# Mutating a nanobody against a Bacteroidaceae DUF3244 protein

The surface this nanobody covers is a patch of strands and loops on a DUF3244 domain-containing protein from Bacteroidaceae, mixing aromatic rings with acidic side chains. All structures and binding outcomes here come from a prediction model, not from measurements.

Target sequence: MKPFLLGCLFALVCINAFGEEVNIELQKKEKEAGTRSLSFAPTATHDGNALYIYYEDYLLTNLQVTVKDLSGNTVYSNVIIVSYNQPYAFALNNVESGEYMLELSYENKSLYGYFYIIKH

Starting nanobody: QVQLQESGGGLVQPGGSLTLSCAASGYTYNIIKMGWFRQAPGKENEGVAAILINIGFPTYADSVKGRFTISRDNAKDTVYLRMNSLKPEDTAIYYCASKVFGPGTIKGFRYWGQGTQVTVSS

Predicted structure:
């Protein structure tokens, strides 16, 4: 019983390197209450081939980027710099189709989100 | 704003080869990915090949894997599509396109060239 036979077959055709990016929903690991002056958080998308990290403020240094499979194995790790006009893009080489977790760590904050890769 | 100019199209026999070029000009610093798309008469536009500009990582449509190679010359802001073992079904107008980062909700390929005709005659 394959997870893509439940009427999701046509949705698979829409996610690829030639299409629009799909948001990776990032969640915080800890509560942050009552902050009215928001520091910008990085955001992430993917297109089934590459991941894209965006930051809407001037500069974010020492952004730790980690991707893990569901067994907890790290399949990508880097420390990057992102800015308003300098997003970071990378690909996951030599990975199988499946679900992965993106972790972003910066300034004593941690974000995580899940996304799915389909290889052909 | 980015401008894209394709070149290198033409008429070729089945089994032949062509190399397409796409030169980018204007504000090229925000280009993340460049790609080739094609449209045959009466068919929808389809992706052919794409390359991540910063690391040179290529992606291909299944129908062209092993026959086509995308590459980039960073010094010239130019990408190439080397097409080998051409078939009649590769006949189409080939468009260069660029994905850029920026504000907005849609982050697909924003800028497009005018196209170059490739004809593979039997």
């Amino acid at each position: 019983m394959k997870p893509f036979l439940l009427g999701c077959l046509f949705a698979l055709v829409c996610i690829n390197a030639f299409g629009e990016e799909v948001n990776i929903e990032l969640q915080k690991k800890e509560k942050e209450a009552g902050t009215r002056s928001l520091s910008f958080a990085p955001t992430a998308t993917h297109d089934g081939n590459a991941l894209y990290i965006y930051y809407e403020d001037y500069l974010l240094t020492n952004l730790q980027v980690t991707v893990k499979d569901l067994s907890g194995n790290t399949v990508y790790s880097n420390v990057i710099i992102v800015s308003y006009n300098q997003p970071y893009a990378f690909a996951l080489n030599n990975v199988e189709s499946g679900e992965y977790m993106l972790e972003l760590s910066y300034e004593n904050k941690s974000l995580y989100g899940y996304f799915y890769i389909i290889k052909h | 704003q980015v401008q894209l100019q394709e070149s290198g199209g033409g008429l070729v026999q089945p089994g032949g080869s062509l190399t397409l070029s796409c030169a980018a000009s204007g504000y090229t610093y925000n280009i993340i990915k460049m790609g080739w798309f094609r449209q045959a008469p009466g068919k929808e536009n389809e992706g052919v090949a794409a390359i991540l500009i910063n690391i040179g990582f290529p992606t291909y449509a299944d129908s062209v894997k092993g026959r086509f190679t995308i590459s980039r010359d960073n010094a010239k802001d130019t990408v190439y599509l080397r097409m080998n073992s051409l078939k009649p079904e590769d006949t189409a107008i080939y468009y260069c396109a660029s994905k850029v980062f920026g504000p907005g909700t849609i982050k697909g390929f924003r800028y497009w060239g005018q196209g170059t005709q490739v004809t593979v005659s039997s």

Numbering is sequential along each chain, with no antibody scheme. The nanobody's three binding loops (CDRs) and framework face target residues Ala17 to Glu21, Asp47 to Tyr54, and Tyr84 to Asn93. Every mutation is in the nanobody, and each mutant is compared with its parent, the best design so far.

1. What happens on changing lysine 33 to alanine and glycine 108 to leucine? Result: the modelled interface deteriorates sharply, leaving no reliable pose. In the parent, CDR1's Lys33 forms a salt bridge with target Asp47 and hydrogen bonds to Tyr52 and the Ala17 backbone, while CDR3's Gly108 only grazes the target. Alanine cannot replace those bonds, a plausible cause.

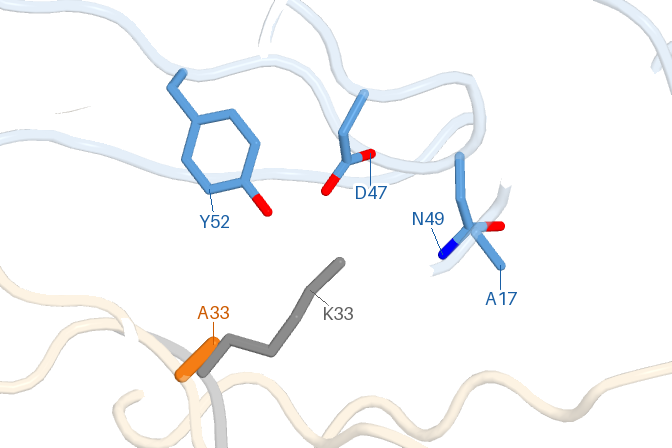
Lysine 33 to alanine near target Ala17, Asp47 and Tyr52, with the old side chain gray, the new one orange and target residues blue. Throughout, dashed lines are the polar contacts of just the one model drawn; some don't hold up in repeat predictions, and the text doesn't count them.

2. What about isoleucine 55 to methionine with glycine 108 to tyrosine? Result: the pair is predicted to be tolerated, and the parent stays. In CDR2, Met55 rests on target Phe90, where isoleucine only brushed Ala91, and Tyr108 lies against target Glu20. These and a few other new contacts bring no clear benefit.

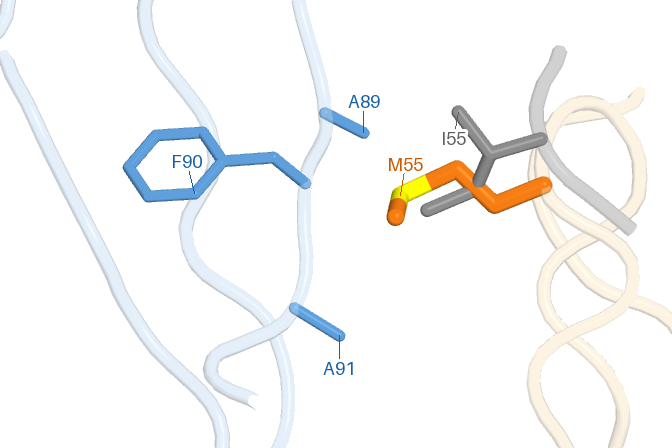
Isoleucine 55 to methionine beside target Ala89, Phe90 and Ala91.

3. How do isoleucine 32 to valine and lysine 33 to leucine fare? Result: the mutant is far less likely to bind, by the model, and has no dependable pose. Valine shortens a side chain touching target Tyr52 and Pro87, while leucine offers Asp47 no charge. Either could be responsible.

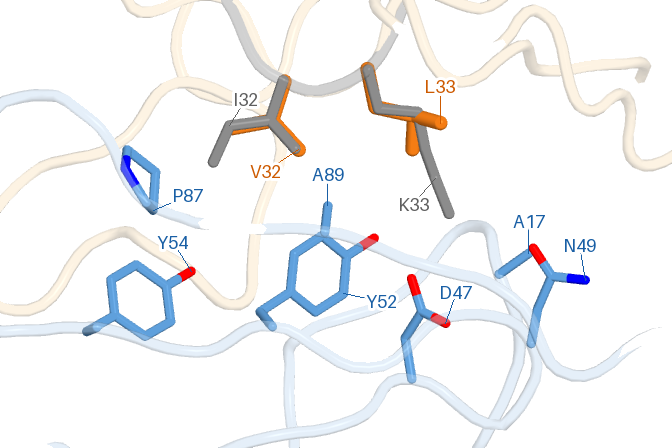
Isoleucine 32 to valine and lysine 33 to leucine, overlaid on the parent's pose near target Asp47, Tyr52 and Pro87.

4. Does changing isoleucine 53 to leucine and isoleucine 106 to phenylalanine matter? Result: the predicted effect is neutral, so the parent is kept. Neither position, in CDR2 and CDR3 respectively, holds a lasting target contact before or after, which probably explains the indifference.

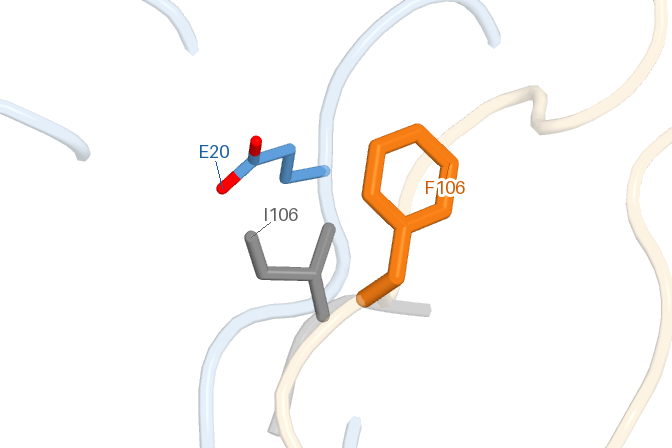
Isoleucine 106 to phenylalanine, shown with target Glu20.

5. What follows from asparagine 54 to serine and phenylalanine 101 to tyrosine? Result: they are predicted to be severely damaging, with no trustworthy pose. The parent's Asn54 hydrogen bonds to the target's Ala89 backbone, and CDR3's Phe101 nestles among target Tyr54, Tyr84, Asn85 and Pro87. Serine may fall short, or tyrosine's hydroxyl may not fit.

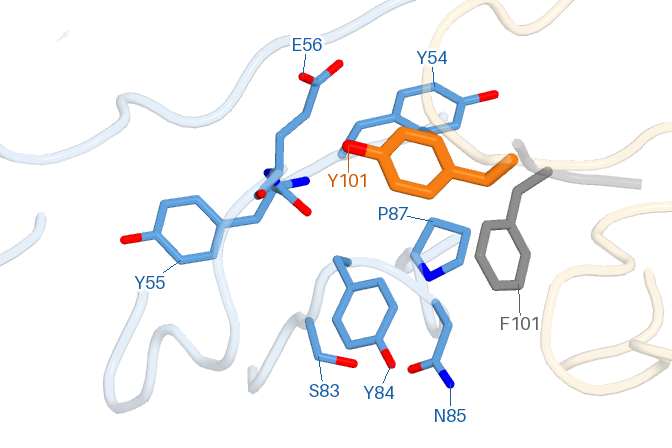
Phenylalanine 101 to tyrosine among target Tyr54, Tyr84, Asn85 and Pro87.

6. And glycine 35 to glutamate with glycine 108 to leucine? Result: the modelled interface improves, and this mutant becomes the parent. Leu108 lies against target Glu21, Tyr52 and Tyr54 and makes a backbone hydrogen bond to Glu21, although nanobody contacts with Ala17 and Lys99's salt bridge to Glu21 disappear. Covering aromatic rings suits leucine, while Glu35 brings a like charge near target Asp47. Leucine therefore seems the likelier helper, though neither is tested alone.

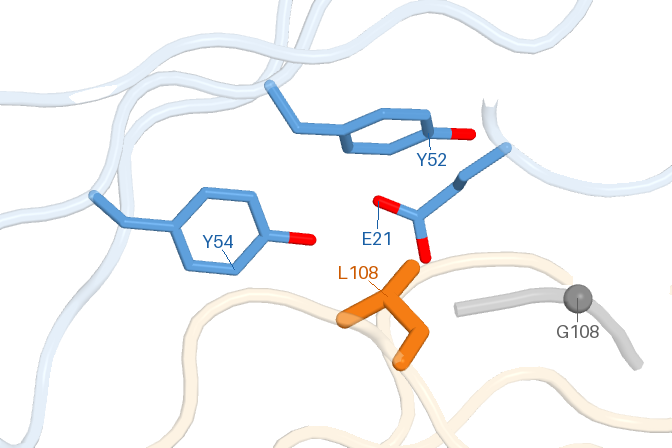
Glycine 108 to leucine by target Glu21, Tyr52 and Tyr54, with the old nanobody overlaid on the new pose.

7. What do phenylalanine 57 to leucine and glycine 104 to phenylalanine do? Result: they are expected to reduce affinity greatly, and no convincing pose emerges. The parent's Phe57, in CDR2, covers target Ala91 and Asn93, while Gly104 bonds backbone to backbone with target Tyr84. Losing one ring or crowding CDR3 with another might explain it.

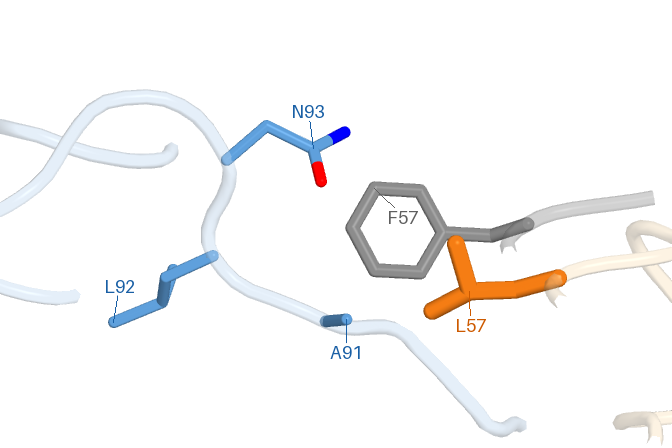
Phenylalanine 57 to leucine near target Ala91, Leu92 and Asn93.

8. How does the model judge glycine 102 to asparagine with leucine 108 to glutamine? Result: the predicted effect is strongly negative. Position 102 makes no stable contact either way. Gln108 keeps most of leucine's contacts and hydrogen bonds to target Tyr54, but nanobody residues 101, 103 and 104 all lose target Tyr84, suggesting that CDR3 sits less well.

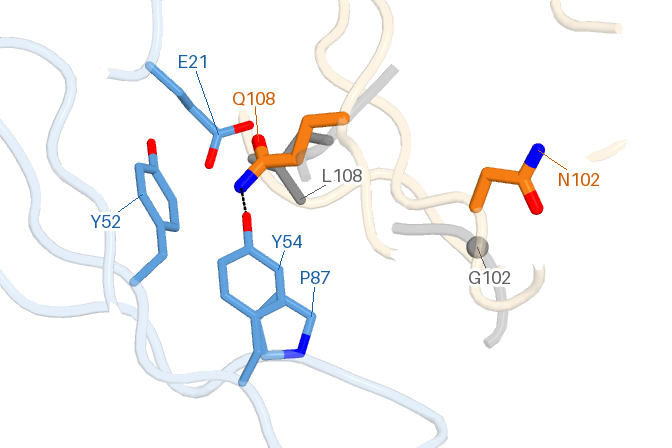
Leucine 108 to glutamine and glycine 102 to asparagine, with target Glu21, Tyr52, Tyr54 and Pro87.

9. What comes of glycine 104 to arginine and leucine 108 to alanine? Result: this mutant is less likely to bind, by the model. Arg104 keeps the backbone bond to target Tyr84 and adds one to Glu56's backbone. Ala108 makes backbone hydrogen bonds but no longer covers the target's tyrosines, and nanobody Phe101 loses Tyr84. The lost packing may outweigh the new bonds.

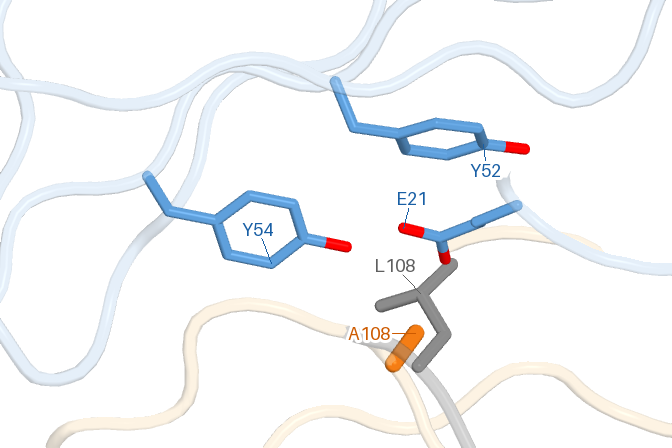
Leucine 108 to alanine beside target Glu21, Tyr52 and Tyr54.

10. What if we change phenylalanine 101 to tyrosine and leucine 108 to glutamine? Result: the modelled interface deteriorates badly, without a credible pose. Both mutations add polar groups where hydrophobic side chains meet target Tyr54. Each has already appeared in a poor mutant, so blame cannot be assigned.

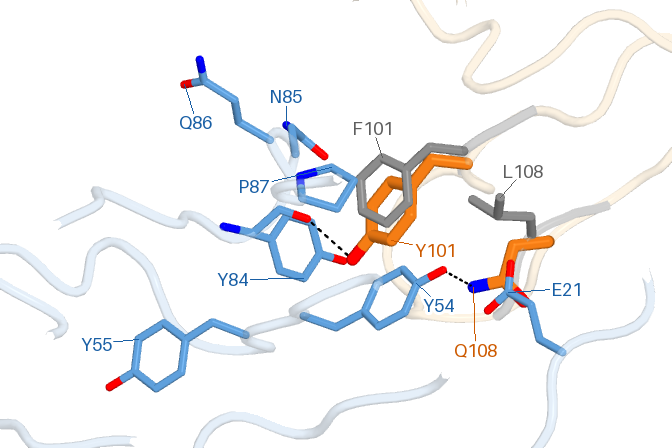
Phenylalanine 101 to tyrosine and leucine 108 to glutamine near target Glu21, Tyr54 and Tyr84.

11. How about lysine 33 to tyrosine with phenylalanine 101 to lysine? Result: the combination is predicted to be highly damaging, and the pose becomes uncertain. Tyrosine cannot reproduce Lys33's salt bridge to target Asp47, and lysine puts a charge where a ring sat among uncharged target residues. Each site plausibly needs its original chemistry.

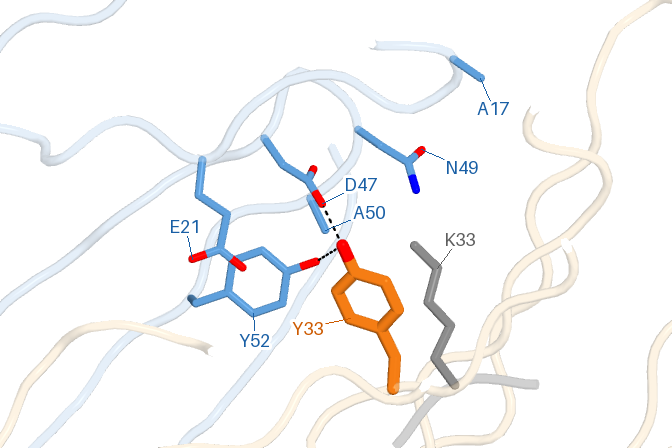
Lysine 33 to tyrosine near target Asp47, Asn49 and Tyr52.

12. Where do glutamate 35 to glycine and leucine 108 to lysine lead? Result: a large reduction in affinity is expected. The like-charge pairing with target Asp47 goes, but the pose shifts, and Lys108 touches only Glu20, leaving leucine's site on Tyr52 and Tyr54. Removing the apparent repulsion is not enough to compensate.

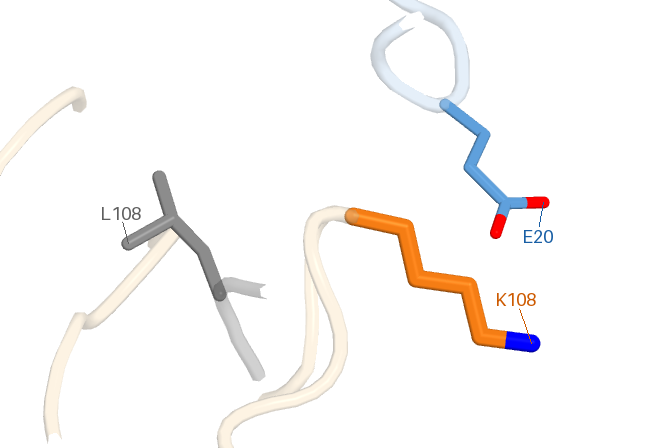
Leucine 108 to lysine by target Glu20, with the old nanobody overlaid on the new pose.

13. What is the effect of lysine 99 to leucine and arginine 110 to serine? Result: binding becomes far less likely, by the model, which settles on no pose. In the parent's CDR3, Lys99 pairs with target Asp47 and bonds to Gly19's backbone, while Arg110 bonds to the Phe18 and Gly19 backbone. Removing two positive charges beside an acidic surface is probably costly.

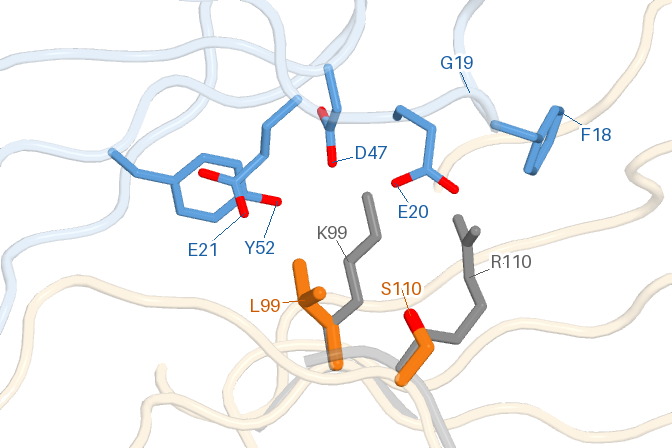
Lysine 99 to leucine and arginine 110 to serine, overlaid on the parent's pose near target Phe18, Gly19 and Asp47.

14. What about alanine 50 to glutamate and leucine 52 to tyrosine? Result: the predicted effect is heavily negative, with no reliable pose. In CDR2, Ala50 touches target Phe18, and Leu52 meets the target's own Ala50 and Phe90. These hydrophobic contacts may leave little room for larger, more polar groups.

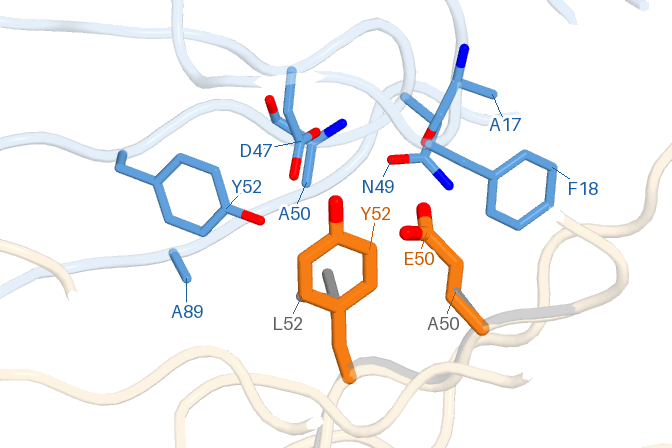
Alanine 50 to glutamate and leucine 52 to tyrosine, overlaid on the parent's pose near target Phe18 and Ala50.

15. How do phenylalanine 57 to lysine and leucine 108 to tyrosine turn out? Result: the modelled interface deteriorates steeply, and no firm pose remains. Lysine removes the ring covering target Ala91 and Asn93, and tyrosine may not fit leucine's site. Tyr108 was tolerated in mutant 2, but there it replaced a glycine with little to lose.

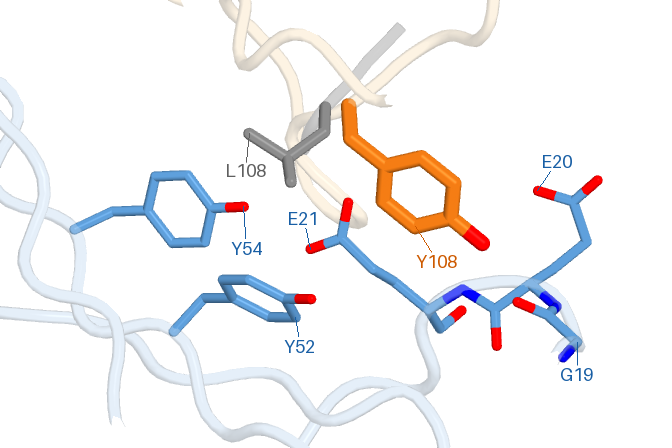
Leucine 108 to tyrosine, overlaid on the parent's pose near target Glu21, Tyr52 and Tyr54.

16. What happens with alanine 50 to valine and arginine 110 to glycine? Result: they are predicted to be very damaging, leaving the pose unresolved. Valine adds bulk against target Phe18, while glycine removes the side chain reaching the Phe18 and Gly19 backbone. Either might loosen the hold on this target loop.

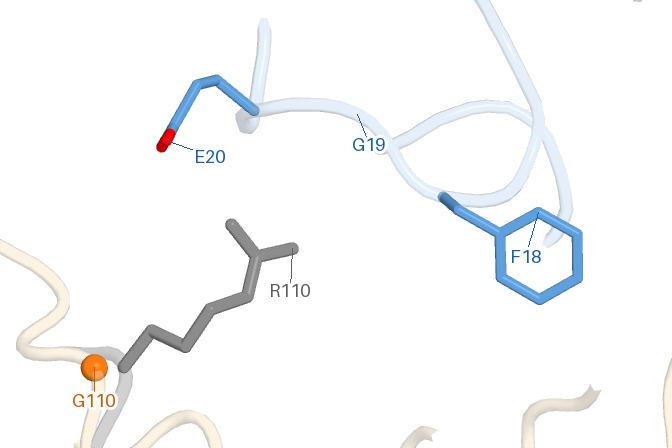
Arginine 110 to glycine, overlaid on the parent's pose near target Phe18, Gly19 and Glu20.

17. And alanine 50 to arginine with leucine 108 to isoleucine? Result: affinity is expected to fall sharply, with no dependable pose. Arginine puts a long, charged chain where a methyl group met target Phe18. That looks more disruptive than isoleucine's altered branching, though the two cannot be separated.

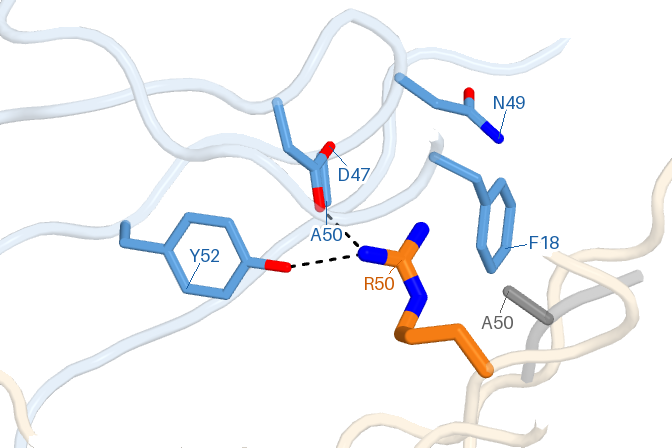
Alanine 50 to arginine near target Phe18, Asp47 and Tyr52.

18. What do glycine 102 to asparagine and isoleucine 106 to proline bring? Result: the pair is predicted to be advantageous and is carried forward. Asn102 has no lasting target contact. Pro106 stays against target Tyr54 but loses the Glu56 contact isoleucine makes in this parent, and hydrogen bonds to target Tyr84 and Gly19 go too. The contacts do not explain the gain; both mutations may stiffen CDR3.

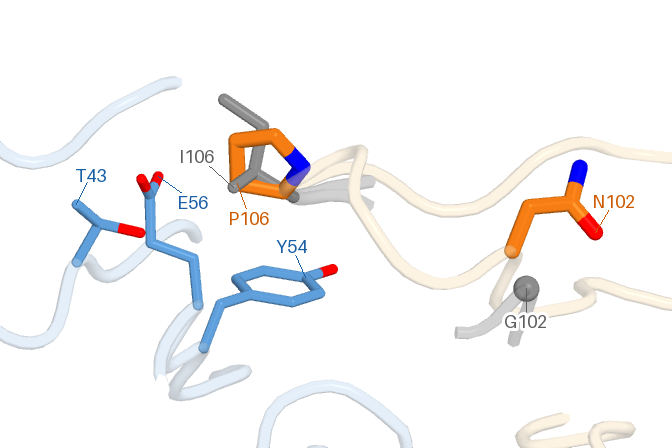
Isoleucine 106 to proline and glycine 102 to asparagine, with target Thr43, Tyr54 and Glu56.

Mutant 18 is the best design overall, carrying Glu35, Asn102, Pro106 and Leu108. Its modelled interface improves greatly on the start, though confidence in it is moderate.

Final nanobody: QVQLQESGGGLVQPGGSLTLSCAASGYTYNIIKMEWFRQAPGKENEGVAAILINIGFPTYADSVKGRFTISRDNAKDTVYLRMNSLKPEDTAIYYCASKVFNPGTPKLFRYWGQGTQVTVSS

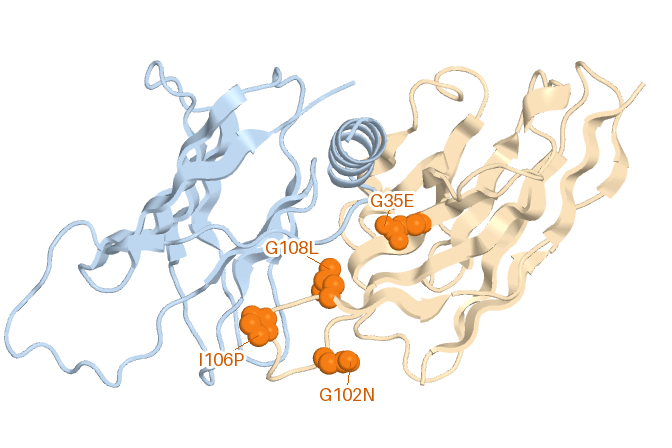
The final complex, with the target pale blue, the nanobody pale orange and side chains differing from the start as orange spheres.

What does this target want? Mutations came in pairs, so single-position preferences are inferences. The predictions favor hydrophobic cover for the target's aromatic patch: nanobody Ile32 on Tyr52 and Pro87, Phe101 among Tyr54, Tyr84 and Pro87, and Leu108 across Tyr52 and Tyr54, with Pro106 alongside. They favor positive side chains facing its acids, with Lys33 and Lys99 on target Asp47 and Arg110 on Glu20. They also favor a small Ala50 against target Phe18, Leu52 against Phe90, and the Phe57 ring over Ala91 and Asn93.

By the model, the things to avoid are removing those positive charges, enlarging nanobody position 50, losing the ring at 57, and putting polar or charged groups at 101 or in place of Leu108.